Editing a minibinder against a Rhodobacterales dehydrogenase-like protein

The starting design is a 71-residue minibinder that lays its fifth strand alongside a target strand, pairing backbones from target H8 to V14. Its first helix rests against the target loop carrying V18, H19, L22 and H23, while its sheet covers target I40 and L44. The target is annotated as a phosphogluconate dehydrogenase NAD-binding putative C-terminal domain-containing protein, and the sequence here may be one domain of it.

Target: MITAAGGHYVDVAVMAPVHPKLHRVPMLLAGPDADHAAEILKALDMCPKVAGPEVGHASSIKMIRSVMIKGMEALSAECLLAARKAGVEDEVIASLNASNPEIDWRTKGAYNLERMMVHGERRAAEMREVAKTVAELGLPDRLSRETAVWQDEIAALDVDPEEDSLVDRLDRILGAM

Starting design: MVEEVLEIFLSIDADEREVYYDKKEDVYILYLQKGDIVIKISIDPDDEISADIVIRNKKTKEPYFLNVSFF

All structures and changes in binding described here are computed predictions, not measurements. Each variant edits the running best, initially the starting design, and is compared with it. Edits always name binder residues.

1. Q: What do Y64F, F70Y and F71L do to the starting design? A: They are predicted to weaken binding. Binder F64 keeps the tyrosine's packing on target H8, H36, A37 and I40, and Y70 still meets target V14 and V18. L71 retains its packing but loses the backbone hydrogen bond to target V14. That loosened strand end may contribute, as may either hydroxyl change. The edits are dropped.

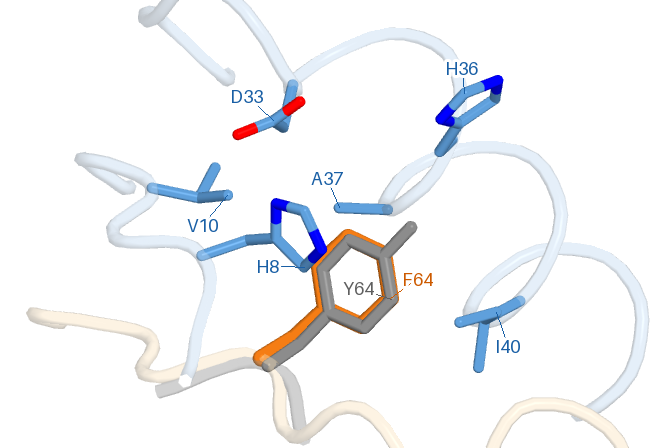
Y64F near target H8, H36, A37 and I40, with the old side chain gray, the new one orange and target residues blue. In every panel, a dashed line is a polar contact in that particular model; the description keeps to bonds found in a majority of the models.

2. Q: How does the design fare with I8S in the helix and F70L near the C-terminus? A: Predicted affinity is much lower. Binder I8 lay against target V18, L22 and H23, whereas the small, polar serine hardly reaches the target. L70 keeps target V14 but loses V18. Both edits take nonpolar surface away from V18, a likely cost, and neither is kept.

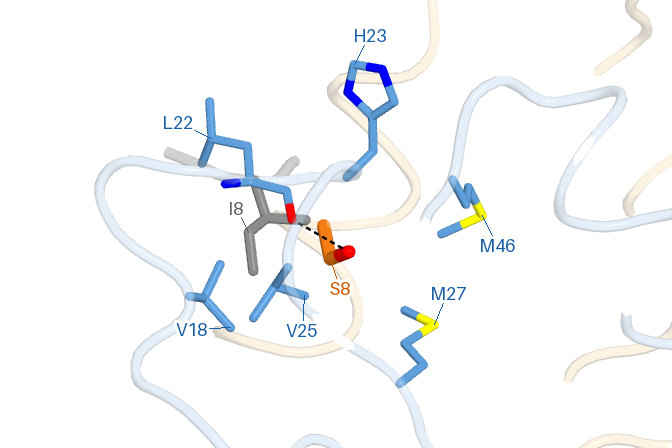
I8S, with target V18, L22, H23 and V25.

3. Q: What follows from I8M together with S69L in the fifth strand? A: Predicted affinity increases. Binder M8 keeps target V18 and L22, gives up H23 and reaches V25 and M27. L69 preserves the serine's backbone bonds to target V12 and V14 while adding contact with A58 and I61. Either longer side chain could help by burying more nonpolar surface. Both edits enter the running best.

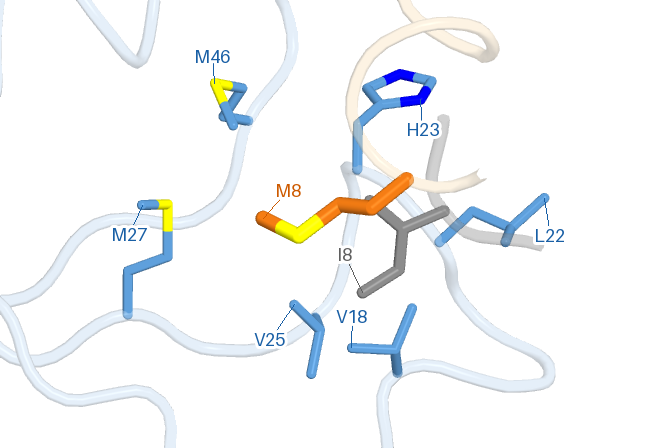
I8M, with target V18, L22, V25 and M27.

4. Q: What is the effect of S11L, D44W and Y64H? A: The predicted effect is negative. Binder L11 touches target L22 and H23 but loses the serine's hydrogen bonds to H23. W44 replaces a charge near the like-charged target E126 and rests on R122. The smaller, more polar H64 no longer reaches target I40. The losses apparently outweigh any gain, so the running best stands.

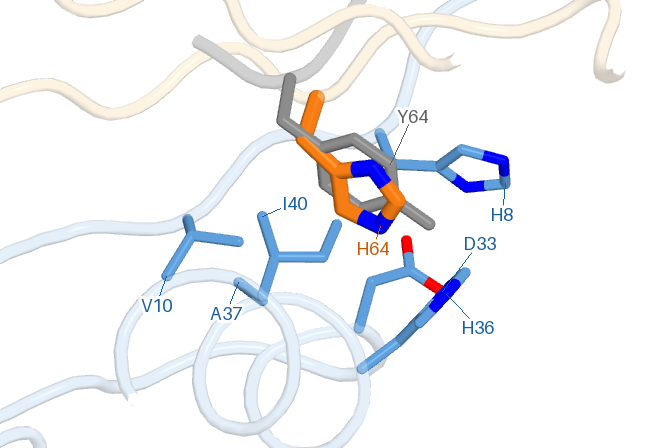
Y64H, with target H8, H36, A37 and I40.

5. Q: How do D46F, D52I and F65W compare with the running best? A: Predicted affinity is essentially unchanged. Binder F46 gives up salt bridges to target R115 and R123 but leans on R115 and removes a like charge near E73. Position 52 has no lasting contact before or after. W65 keeps the strand pairing and target Y9, losing G7. New salt bridges from binder D47 and E48 may offset the losses. Nothing is carried forward.

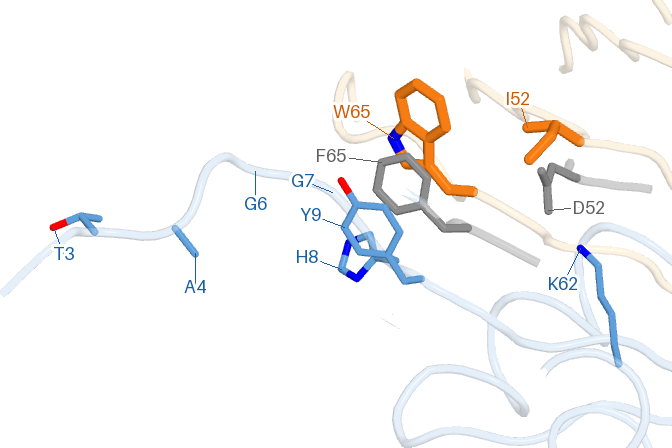
F65W and D52I, with target G7, H8, Y9 and K62.

6. Q: What happens when the helix takes E4D and S11R? A: Predicted binding stays about level. Binder D4 adds a hydrogen bond to target H19, which the glutamate only touched. R11 lies against target L22 and H23 without the serine's hydrogen bonds. Those bonds therefore seem dispensable, at least alongside D4. The running best stays.

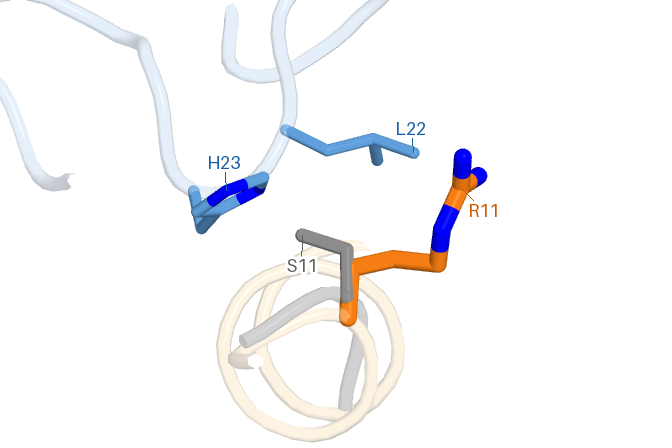
S11R beside target L22 and H23.

7. Q: What comes of E7M and I12L? A: The predicted effect is neutral. Binder M7 loses the hydrogen bond to target H19 and only grazes L22. L12 keeps the isoleucine's contacts with target H23 and M46 and adds L44, so this nonpolar patch appears to accept either isomer. Neither edit is adopted.

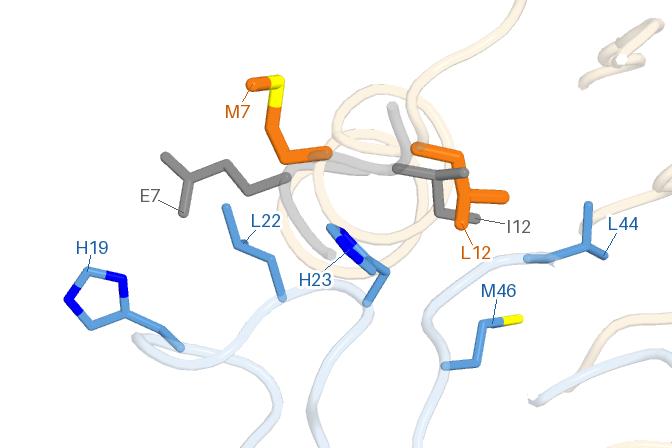
I12L and E7M, with target H19, L22, H23, L44 and M46.

8. Q: Where do E7N, D52V and F70A leave the design? A: They are predicted to weaken binding greatly. Binder N7 loses the bond to target H19, and V52, like the aspartate, makes no steady contact. Similar changes were tolerated in variants 5 and 7. Suspicion thus falls on A70, whose methyl group scarcely reaches target V14 where the ring covered V14 and V18. The variant is discarded.

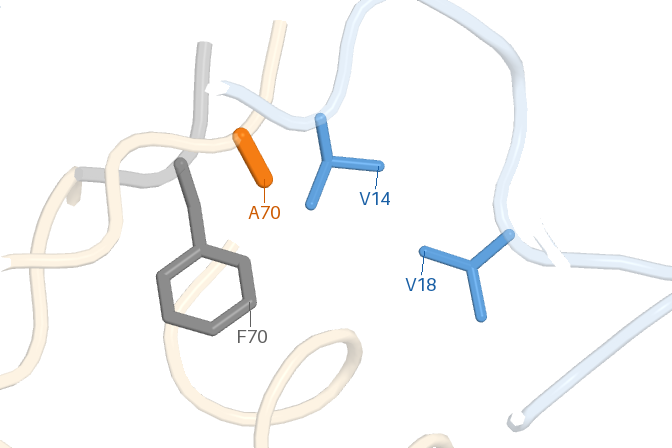
F70A, with target V14 and V18.

9. Q: What do E7G, F9M and F71M do together? A: Predicted affinity hardly moves. Binder G7 gives up the bond to target H19, and M9 retains little of the ring's contact with target M46. M71 leaves target A13, V14, M15 and I61 for K62, M63 and E126, bonding to K62 through its backbone. This alternative seat, with a new salt bridge from binder E4 to target R122, may balance the losses. The edits are not kept.

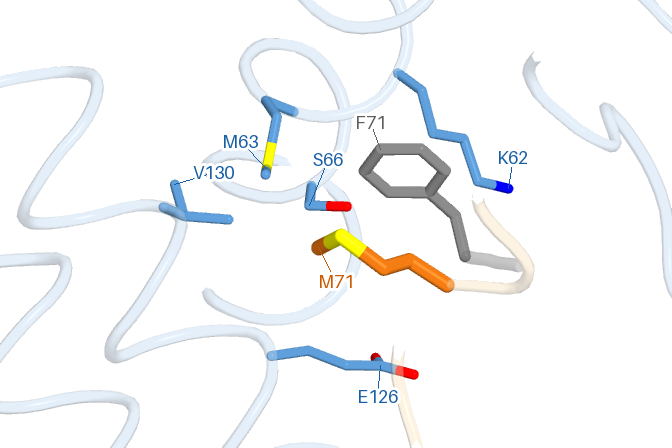
F71M, with target K62, M63 and E126 and the old binder laid onto the new pose.

10. Q: How does the design respond to E48L, N67H and F71D? A: The predicted effect is positive. Binder E48 only brushed target R65, whereas L48 nestles against E121, R122 and A125. H67 keeps its backbone bonds to target V10 and V12 and adds contact with Y9. D71 trades the ring's nonpolar contacts and the V14 bond for target A16 and P17, salt bridges to K62 and K70, and a backbone bond to R122. An acid plausibly suits this basic site, though the edits share the credit. All three join the running best.

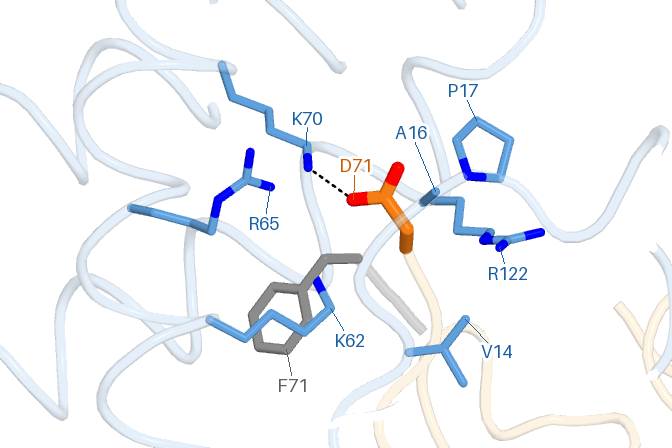
F71D, with target A16, P17, K62, K70 and R122 and the old binder laid onto the new pose.

11. Q: What is the result of F9W in the helix and I55Y in the fourth strand? A: Predicted affinity decreases sharply. Binder W9 still touches target M46, and Y55 still touches target I40, so their own contacts do not explain the drop. Elsewhere, binder E4 loses target V18 and R122, and M8 loses V25, hinting that the bulkier rings unsettle the helix. The running best is retained.

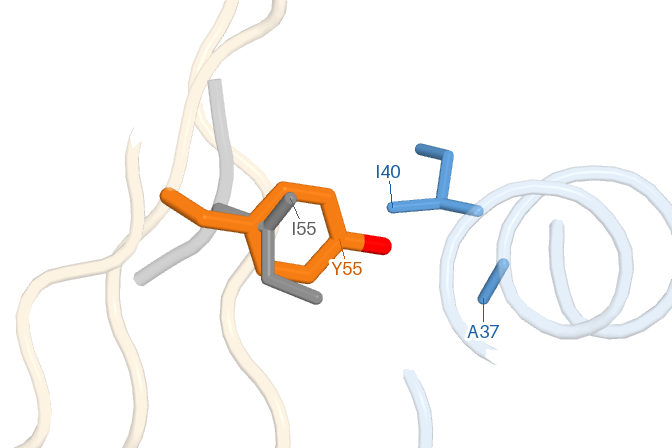
I55Y, with target A37 and I40 and the old binder laid onto the new pose.

12. Q: How do the loop edits I12E and P63V turn out? A: The predicted effect is strongly negative. Binder I12 sat among target H23, L44 and M46, but E12 finds no stable partner, and binder M8 and S11 both lose target L22. A charge probably suits this largely nonpolar patch poorly. V63 keeps the backbone bond to target H8, although losing proline's rigidity could also matter. Both edits are dropped.

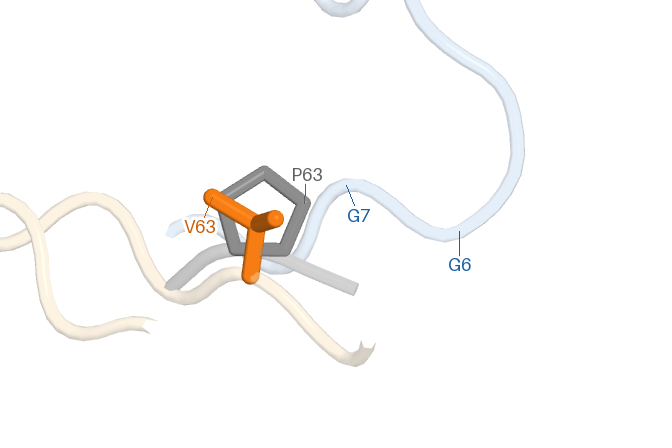
P63V near target G6 and G7.

13. Q: What happens with L66Y, F70I and D71L? A: Predicted affinity is far lower, and the binder shifts on the target. Binder Y66 keeps target V10 but exchanges V12 and L41 for A37 and I40. I70 loses target V18 and the backbone bond to K62. L71 touches target I61 and cannot form the salt bridges to K62 and K70. With several anchors disturbed at once, no single edit can be blamed, and none is kept.

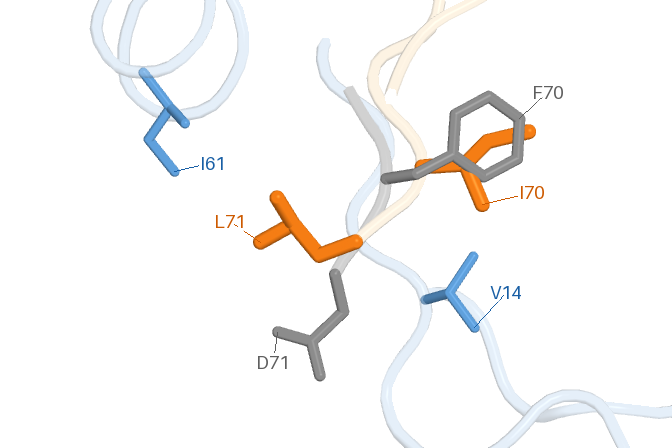
D71L and F70I, with target V14 and I61 and the old binder laid onto the new pose.

14. Q: How does P63V fare when paired with L69P? A: The pair is predicted to weaken binding severely. Binder V63 again holds its bond to target H8. P69 loses the backbone bonds to target V12 and V14 and most of the leucine's packing on S59, K62 and M63. Proline lacks an amide hydrogen and fits strands poorly, making it the likelier cause, though P63V is never tested alone. The running best stands.

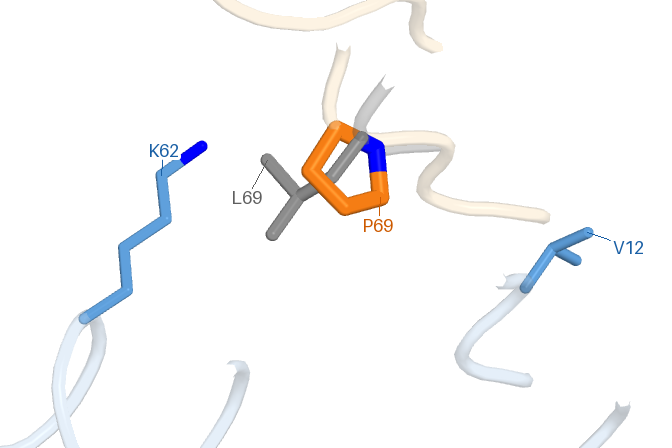
L69P, with target V12 and K62 and the old binder laid onto the new pose.

15. Q: What do E62S, F65W and L69S bring? A: Predicted affinity is lower. Binder S62 trades contact with target H8 for a hydrogen bond to the G6 backbone, and W65 again loses target G7. S69 stays paired and adds a bond to target V12, but loses S59 and M63, while binder D71 loses its bridge to target K62. Since F65W appeared in a neutral variant and S69L in a favorable one, removing the leucine plausibly contributes. These edits are set aside.

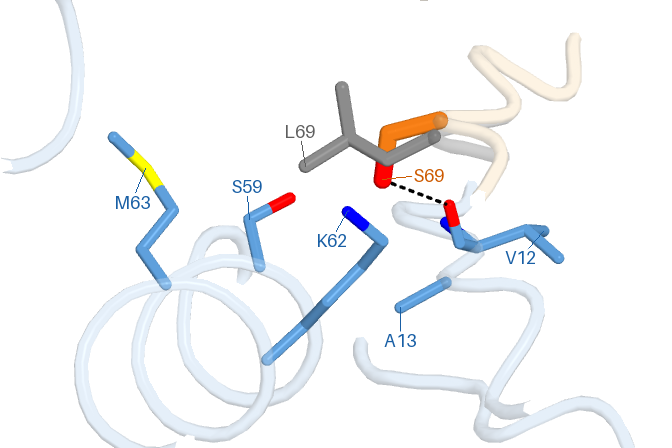
L69S, with target V12, S59, K62 and M63.

16. Q: What is the outcome of E4A, F9K and D71E? A: Predicted affinity decreases. Binder A4 loses the salt bridge to target R122 and most contact with V18, and K9 leaves target M46. E71 keeps the aspartate's contacts, but its longer side chain brings negative charge near target E126. Any of these could cost binding, and the running best is unchanged.

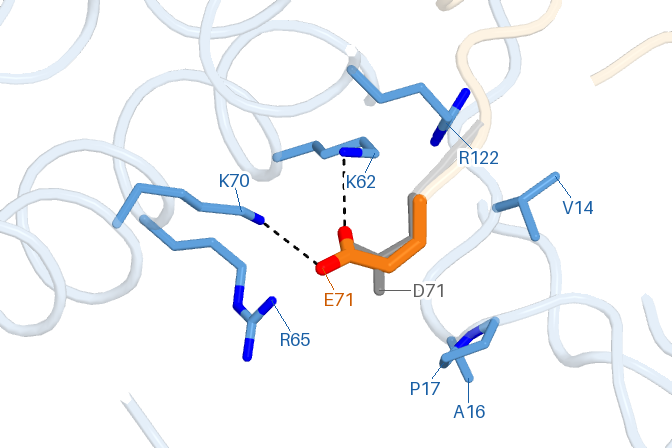
D71E, with target A16, P17, K62, K70 and R122.

The best design overall is variant 10, carrying I8M, E48L, N67H, S69L and F71D. Its predicted affinity is far higher than the starting design's, and its interface is modelled with confidence.

Final design: MVEEVLEMFLSIDADEREVYYDKKEDVYILYLQKGDIVIKISIDPDDLISADIVIRNKKTKEPYFLHVLFD

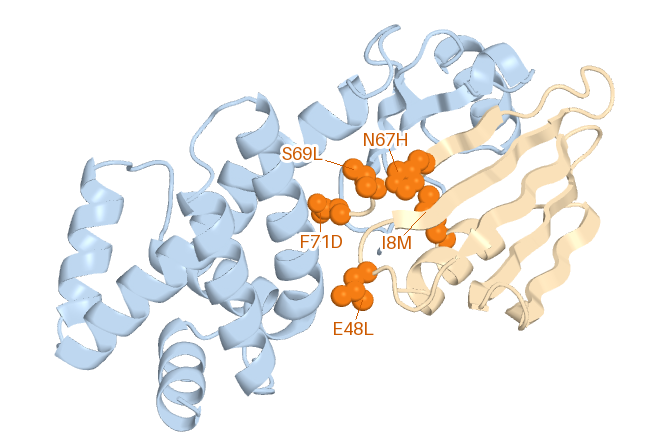
The final complex, with the target pale blue, the binder pale orange and the side chains that differ from the start as orange spheres.

The predictions favor a binder whose residues 63 to 69 pair with the backbone of target H8 to V14. Along that strand they favor tyrosine at 64 against target H36 and I40, leucine at 66 against V12 and L41, and leucine at 69 against S59, K62 and M63. Phenylalanine at 70 covers target V14 and V18, and every variant replacing it has lower predicted affinity. In and just after the helix, methionine at 8 and isoleucine or leucine at 12 suit the nonpolar surface around target V18, L22, L44 and M46. Aspartate at 71 facing target K62 and K70, leucine at 48 beside A125, and histidine at 67 on Y9 are favored as a group, with an acid retained at 4. Positions 7 and 11 appear more tolerant.

The predictions argue against proline at 69, a small polar residue at 8, charge at 9 or 12, a small or aliphatic residue at 70, and bulkier rings at 9, 55 or 66. Because every variant combines edits, each preference at a single position remains an inference.